# Mutating a two-helix minibinder against ScpB

The surface this binder covers on ScpB, a subunit of the SMC-Scp complex from Acetilactobacillus jinshanensis, is long and chemically mixed. At one end, an acidic loop and a short strand lie beside a helix bearing both polar and aromatic side chains. Toward the other, hydrophobic helix faces meet a loop near the C-terminus.

Target sequence: MREDSLVITKCARVEGLLYVTGDTGLTVNQLVSVTSLSKNRIELSLKKLNQRFSNDDDCPFQLLNIHGRYQLITKKALNVDIQRYFKNTHTSILTSAALETLTIIAYNQPVTRIEVDDIRGVNSSVTIEKLLRQKLIKKAGRKKTLGNPIMFKTTDEFLNLFGLKNIKQLPKIKK

The 72-residue starting binder: SLSEAVKEILEEGQKELKKAQEKLDELIKRANSDDEDSAVDWRSIFKVNKRIEELNKKIFKKAQEKIEEKMN

Here is the predicted structure of the unmutated complex.
Amino acid sequence: MREDSLVITKCARVEGLLYVTGDTGLTVNQLVSVTSLSKNRIELSLKKLNQRFSNDDDCPFQLLNIHGRYQLITKKALNVDIQRYFKNTHTSILTSAALETLTIIAYNQPVTRIEVDDIRGVNSSVTIEKLLRQKLIKKAGRKKTLGNPIMFKTTDEFLNLFGLKNIKQLPKIKK
Amino acid sequence: SLSEAVKEILEEGQKELKKAQEKLDELIKRANSDDEDSAVDWRSIFKVNKRIEELNKKIFKKAQEKIEEKMN
Repeated sequence: MREDSLVITKCARVEGLLYVTGDTGLTVNQLVSVTSLSKNRIELSLKKLNQRFSNDDDCPFQLLNIHGRYQLITKKALNVDIQRYFKNTHTSILTSAALETLTIIAYNQPVTRIEVDDIRGVNSSVTIEKLLRQKLIKKAGRKKTLGNPIMFKTTDEFLNLFGLKNIKQLPKIKK
Repeated sequence: SLSEAVKEILEEGQKELKKAQEKLDELIKRANSDDEDSAVDWRSIFKVNKRIEELNKKIFKKAQEKIEEKMN
């Protein structure tokens, strides 16, 4: 009678499995095991997928093969768009230097750059400027000492990033 | 001193953070490469970024807990 209980092609089955497995990918042998298709059939399907992806400018995907493991990934032509999304969505990525500086500010606020530098043992001006641009800290007036240096404190965005409901969830540091 | 306690906790966590940041930098460099063999899945980049965010939260929580213990 029929094998139309599967209303999609063998290529579509392989593509769907590569989609579901994400950045893990699948080997030919794993595809054989899951689909019960022959190795030759799987290899043909992968070749057809690669040809279709390459020949169709409306298709955003390509196949990546790393040592026999296949992944469904985006074409390089999309990198500009993806990088812009990543920058806009994940601009709060913190280096270890930024986390160190931010933690010191959170526990000593309001605090000057020099006071942060004393605790860190290195110059923090670049890191503080980065934290200001990321809106994780803000200016908190000027200290009444020689030079009237700017003081810094944490923001609501800092609370959100670290899952704090309010600054009172940080223990107070006695001076 | 309390500043020394915070610094020690940060030093314990920085090794793992540094490795994750190095991996993120490497993946982004590969994504921008013209070499076809260096293509990268952006989902891997987003995963490493999320791991860095979770590590930051974990380290900060450990510092907070340590400070609360010393104050009690």

Every structure and every verdict on binding here comes from computation, with no experiment behind it. Each variant mutates the incumbent, the best binder so far, and is compared with it.

## Ala31Leu + Phe46Gly

This pair is predicted to be strongly deleterious. In the starting binder, the backbone of Ala31 hydrogen-bonds to target Asn79, and Phe46 rests against target Tyr85 and Phe86. The variant cannot be placed reliably on the target. Glycine removes an aromatic ring and tends to destabilize helices, while leucine may crowd a close approach, so either could be responsible.

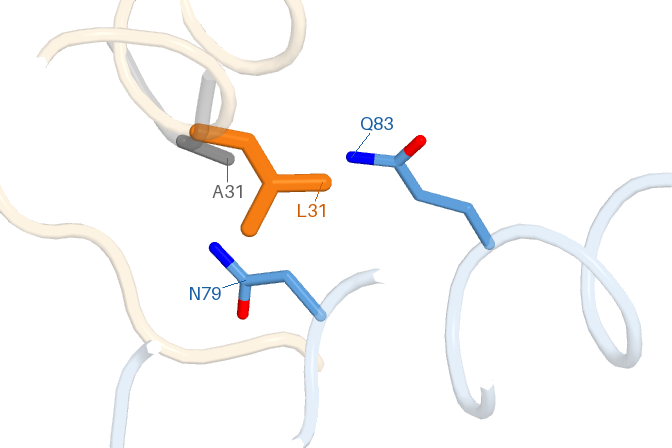
Ala31Leu near target Asn79 and Gln83, with the variant overlaid on the earlier pose, the old side chain gray, the new one orange and target residues blue. Each close-up shows one of several predicted models, with close polar atoms joined by dashes; the text counts only contacts that most of the models share.

## Leu24Ile

Leu24Ile is predicted to be neutral. Leucine touches target Phe86, whereas isoleucine finds no consistent partner, and the binder's Phe46 picks up target Ile82. The leucine contact seems dispensable, but the starting design remains the incumbent.

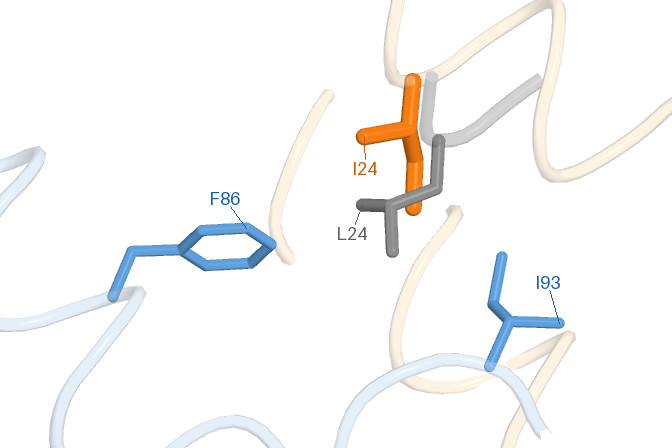
Leu24Ile with target Phe86 and Ile93.

## Asn49Thr

Asn49Thr comes out ahead in the prediction and becomes the incumbent. Threonine gives up asparagine's hydrogen bond to target His90, but still lies against His90 and Phe86 and adds Ile93. Binder residues Ile52 and Glu53 also reach that isoleucine, and Val6 meets target Thr103. Better packing around this hydrophobic spot plausibly outweighs the lost bond.

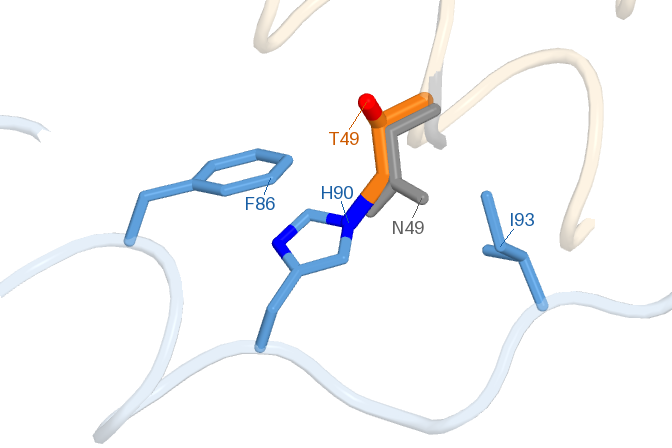
Asn49Thr among target Phe86, His90 and Ile93.

## Lys7Glu + Thr49His

Predicted affinity is much lower with these two mutations. Histidine keeps threonine's partners and restores a hydrogen bond to target His90, although the binder's Glu53 loses target Ile93. Lys7 only grazes the target, but its replacement puts a negative charge near target Glu100. Repulsion is a reasonable suspect, though the bulkier histidine may contribute.

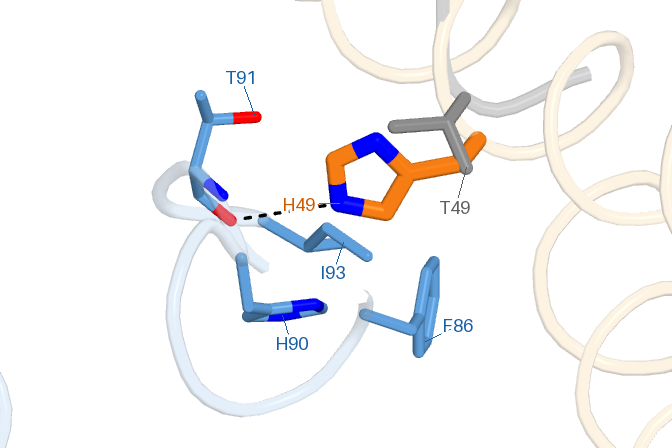
Thr49His with target Phe86, His90, Thr91 and Ile93.

## Arg43Ala + Glu53Lys

The variant falls far behind in the prediction, with no dependable binding pose. The incumbent's Arg43 lies along target Gly22 and Asp23 and hydrogen-bonds to the backbone of Leu72, a reach alanine cannot match. Its Glu53 hydrogen-bonds to target His90 and Thr91, and lysine reverses that charge. Two polar attachments are disturbed at once, so neither can take the blame alone.

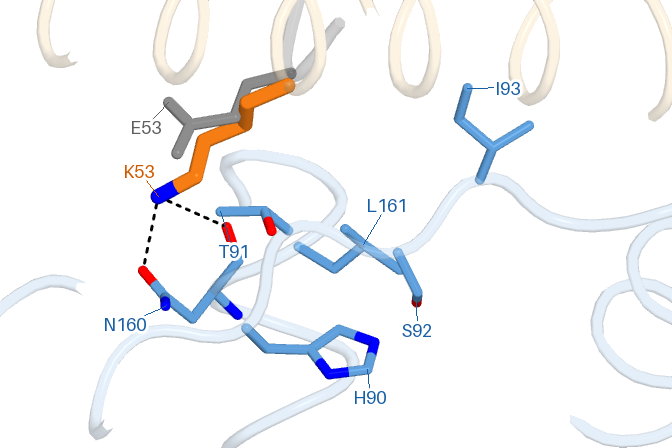
Glu53Lys near target His90, Thr91, Ile93 and Leu161.

## Ala31His + Phe46Arg

Together these are predicted to be highly deleterious, and the model settles on no convincing complex. Histidine adds bulk where the binder's backbone meets target Asn79, and arginine replaces the ring against target Tyr85 and Phe86 with a charged chain. As in the first variant, the binder may need a small residue at 31, a hydrophobic one at 46, or both.

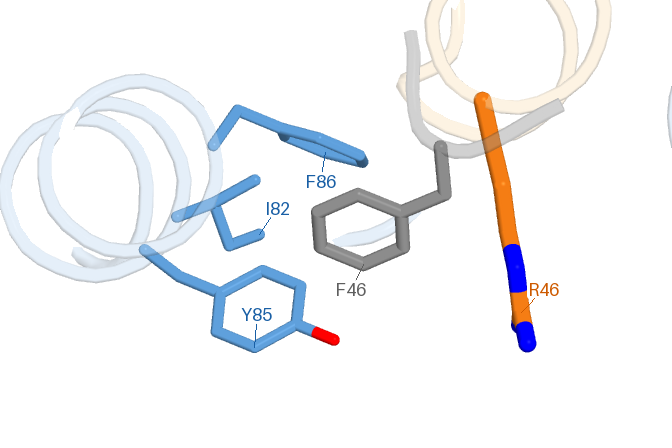
Phe46Arg beside target Ile82, Tyr85 and Phe86.

## Trp42Leu + Lys57Arg + Gln64Ala

This trio has a far lower predicted affinity, and the binder shifts on the target. Trp42 hydrogen-bonds to target Asn79 and covers Ile82 and Gln83; leucine cannot make that bond and touches only Thr74 and Ile82. Alanine at 64 forfeits a hydrogen bond to the backbone of target Gln169. Arginine at 57 trades target Leu161 for Phe162 and Leu164, bonding to the Phe162 backbone, but the combination still loses.

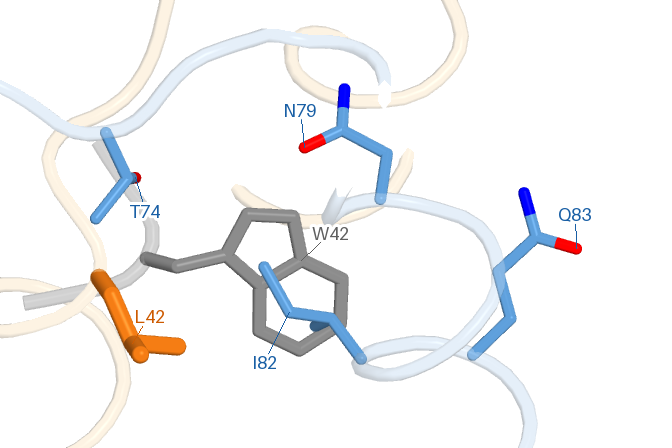
Trp42Leu with target Thr74, Asn79, Ile82 and Gln83.

## Gln64Ala

On its own, Gln64Ala is predicted to be deleterious, though less so than the trio. Glutamine bonds to the backbone of target Gln169 and leans on Leu170. Alanine touches only Pro171, which the binder's Met71 releases. A long polar side chain appears useful for reaching this target loop, and the trio's other mutations probably added a net cost.

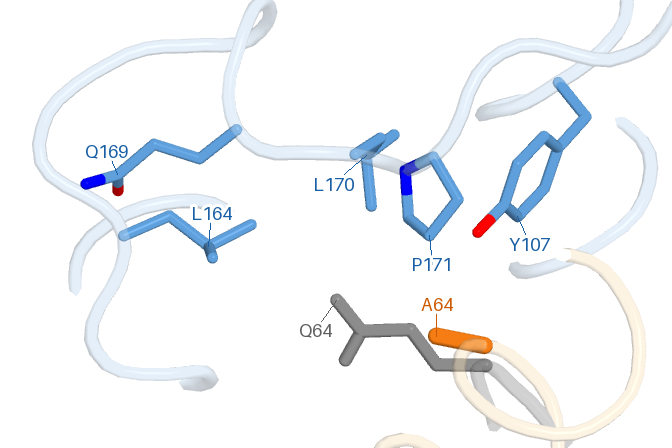
Gln64Ala near target Gln169, Leu170 and Pro171.

## Ser3Tyr + Val6Ala + Phe60Ser

The prediction puts this variant far behind and leaves its position uncertain. The incumbent's Phe60 nestles among target Thr103, Phe158, Phe162 and Leu170, a largely hydrophobic patch that serine would fill poorly. That is the likeliest cause, but the variant also trims Val6, which touches target Thr103, and enlarges Ser3, which skims target Ile119.

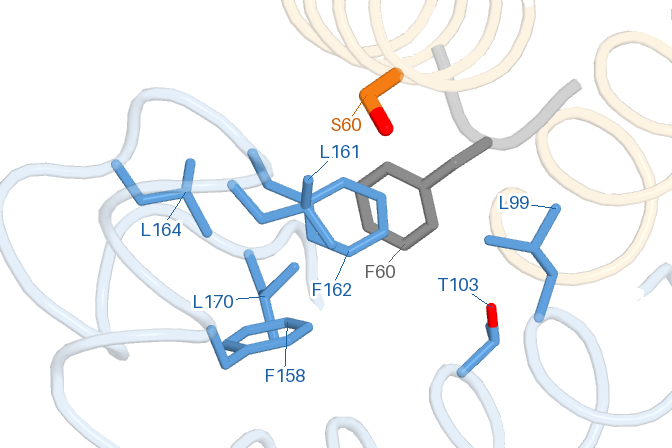
Phe60Ser with target Thr103, Phe158, Phe162 and Leu170.

## Arg43Ile + Ile45Val

Here predicted affinity drops sharply, and no trustworthy pose emerges. Isoleucine offers neither arginine's hydrogen bond to the target Leu72 backbone nor its positive charge beside Asp23. Valine shortens a side chain that meets target Phe86. Both variants lacking Arg43 fare badly, which suggests it matters, although each carries a second mutation.

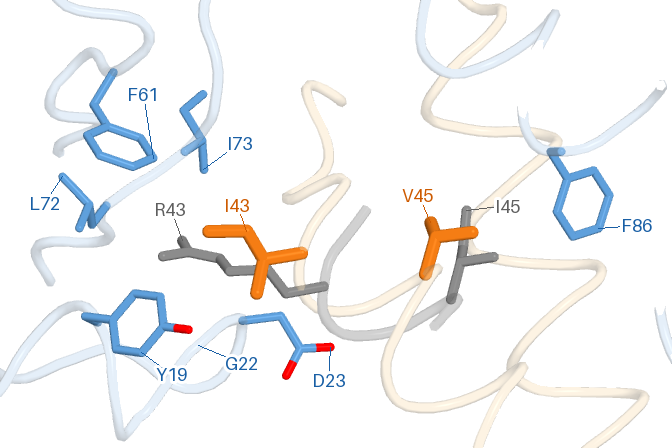
Arg43Ile + Ile45Val with target Gly22, Asp23, Leu72 and Phe86.

## Leu17Phe + Glu53Ala

This combination is predicted to be severely deleterious, with no reliable placement of the binder. The incumbent's Leu17 sits against target Ser96, where a rigid ring may not fit. Alanine cannot reproduce glutamate's hydrogen bonds to target His90 and Thr91. Crowding and lost bonds are both credible explanations.

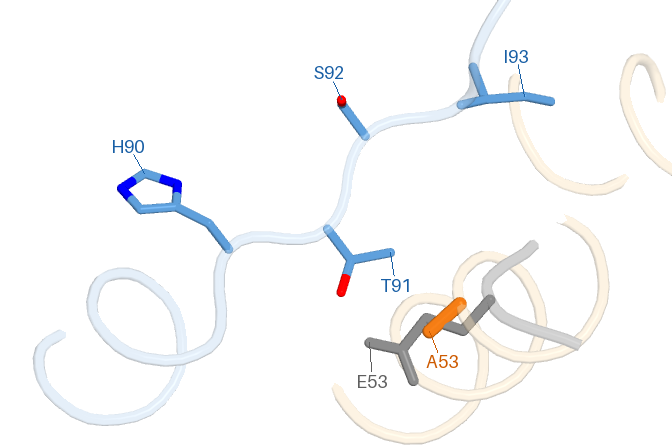
Glu53Ala beside target His90, Thr91, Ser92 and Ile93.

## Thr49Val + Asn56Ile

The pair comes out far behind in the prediction. Valine keeps threonine's partners, target Phe86, His90 and Ile93. Isoleucine at 56 touches target Leu94 and adds Leu99 and Phe162, but sacrifices asparagine's hydrogen bond to the Leu94 backbone. Covering a backbone polar group without satisfying it could cost more than the added packing returns, though losing threonine's hydroxyl may also matter.

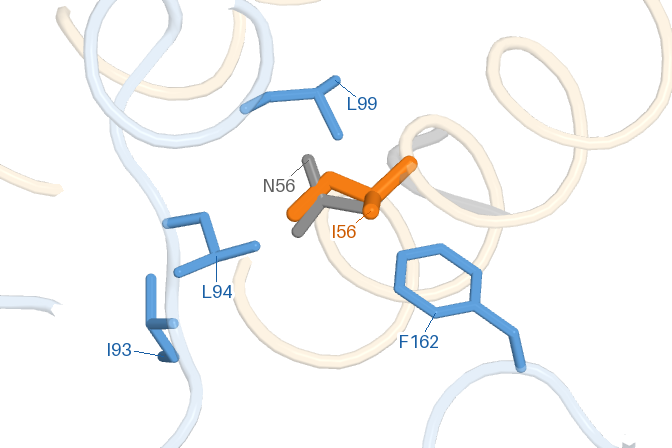
Asn56Ile with target Ile93, Leu94, Leu99 and Phe162.

## Val6Leu + Asp41Asn + Lys47Gln

These mutations are predicted to be neutral overall, so the incumbent stays. Leucine at 6 extends from target Thr103 to Ile104. Asparagine at 41 preserves aspartate's contacts with target Asp23 and Ile73 and its hydrogen bond to Gln71. Glutamine at 47 abandons the salt bridge to target Asp23. That loss may be minor, or offset by extra packing and the removal of a nearby negative charge.

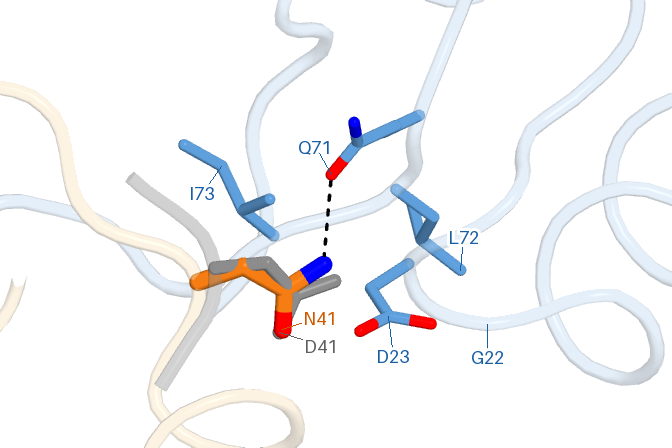
Asp41Asn with target Asp23, Gln71 and Ile73.

## Glu53Gln + Gln64Ala + Ile67Val

Predicted affinity is much lower for this set. Glutamine at 53 loses the hydrogen bonds to target His90 and Thr91 and merely brushes other residues. Alanine at 64 again drops the bond to target Gln169, and position 67 moves from target Tyr107 to Ile104. The binder also lets go of target Ile93 and Leu94 at positions 52 and 56. Only Gln64Ala is known to be unfavorable alone.

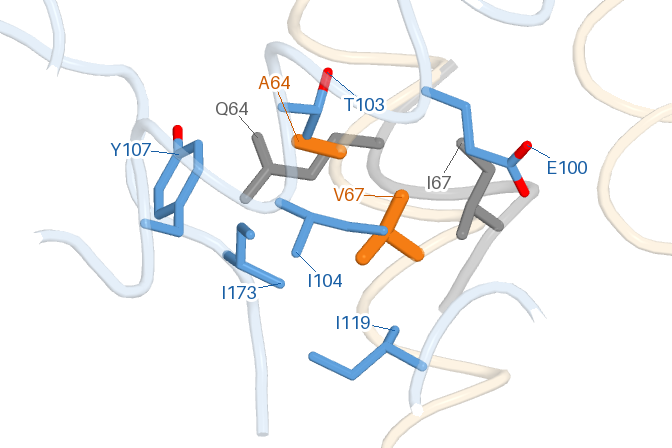
Gln64Ala + Ile67Val near target Ile104, Tyr107 and Ile173, with the old binder overlaid on the new pose.

## Ile28Lys + Lys57Arg + Phe60Leu

This variant is predicted to be beneficial and takes over as incumbent. The binder shifts, with Leu60 keeping target Thr103 and Phe162 while exchanging Phe158 and Leu170 for Tyr107. Arg57 leaves target Leu161 to lie against Phe162 and hydrogen-bond to its backbone. Position 28, which had no stable contact in the previous incumbent, now grazes target Thr89 and His90.

On the binder's first helix, Val6 moves to target Ser96 and Leu99, and Leu10 to Thr95. The gain may come from this whole reseating, and no single mutation can claim it.

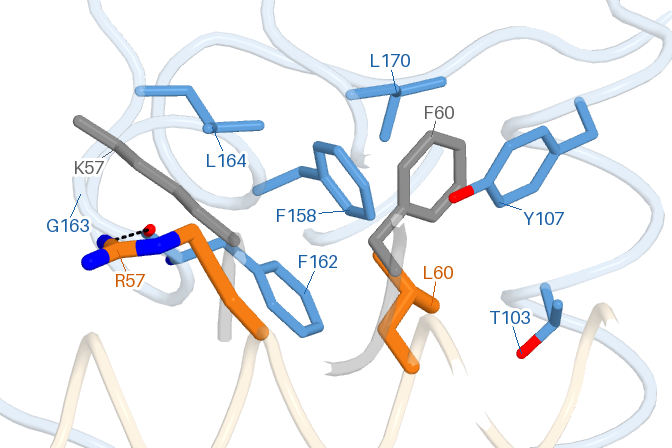
Phe60Leu + Lys57Arg with target Thr103, Tyr107, Phe158 and Phe162.

## Gln21Ile + Glu53Gln

Predicted affinity is higher with this pair, and both mutations are kept. Gln21 scarcely reaches target Thr91, whereas isoleucine settles against Thr91 and Ile93. In the shifted pose, the binder's Glu53 faces target Phe162 and Gly163. Glutamine retains those contacts and hydrogen-bonds to the Asn160 backbone, plausibly because its amide can donate to a carbonyl, which a carboxylate cannot. Glu53Gln earlier belonged to a losing variant, but with different companions and a different starting pose.

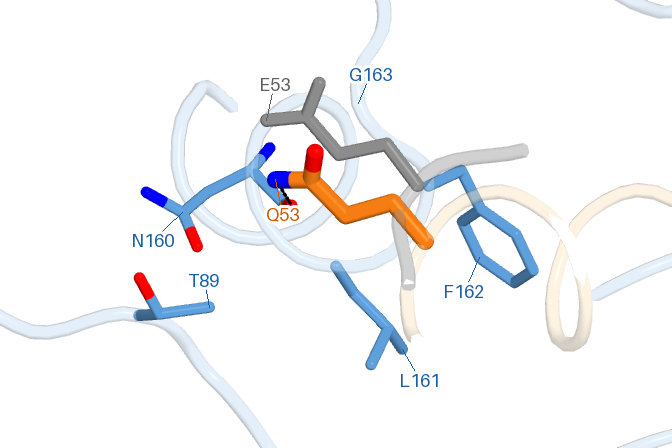
Glu53Gln with target Asn160, Leu161, Phe162 and Gly163.

## The final design

The best design carries Gln21Ile + Ile28Lys + Asn49Thr + Glu53Gln + Lys57Arg + Phe60Leu. It comes out far ahead of the start in the prediction, with a confidently modelled interface.

Final sequence: SLSEAVKEILEEGQKELKKAIEKLDELKKRANSDDEDSAVDWRSIFKVTKRIQELNRKILKKAQEKIEEKMN

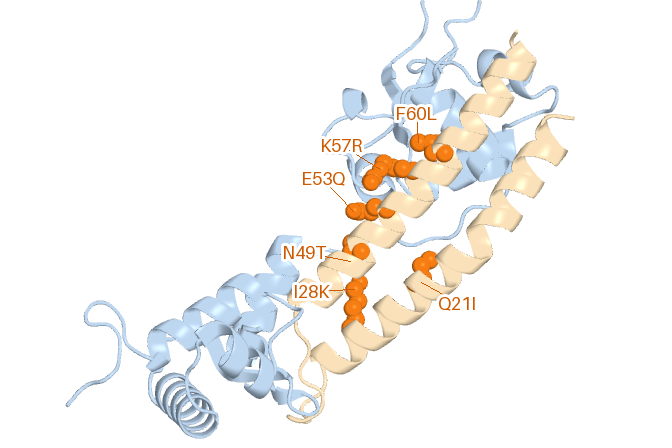
The final complex, with the target pale blue, the binder pale orange and side chains that differ from the start as orange spheres.

## What ScpB wants from a binder

At one end, the predictions favor keeping the binder's original anchors: Arg43 beside target Asp23 and the Leu72 backbone, Trp42 across Asn79, Ile82 and Gln83, and Phe46 against Phe86. A small residue at 31 is the safer choice where the binder's backbone approaches target Asn79.

In the middle, they favor compact threonine at 49 and a hydrophobic residue at 21 for target Ile93. The target backbone from Asn160 to Phe162 suits hydrogen-bonding side chains, supplied by the binder's Gln53, Asn56 and Arg57. Farther along, target Leu99, Thr103, Ile104 and Tyr107 take aliphatic packing from binder positions 6, 10, 59, 60 and 67. Glutamine is preferred to alanine at 64, although that comparison predates the shift in pose.

The predictions discourage stripping down the anchors, putting serine at 60, placing an acid near target Glu100, and trading a backbone hydrogen bond for hydrophobic bulk. These warnings rest on combined mutations, so they are firmer as a pattern than as rules for any one position.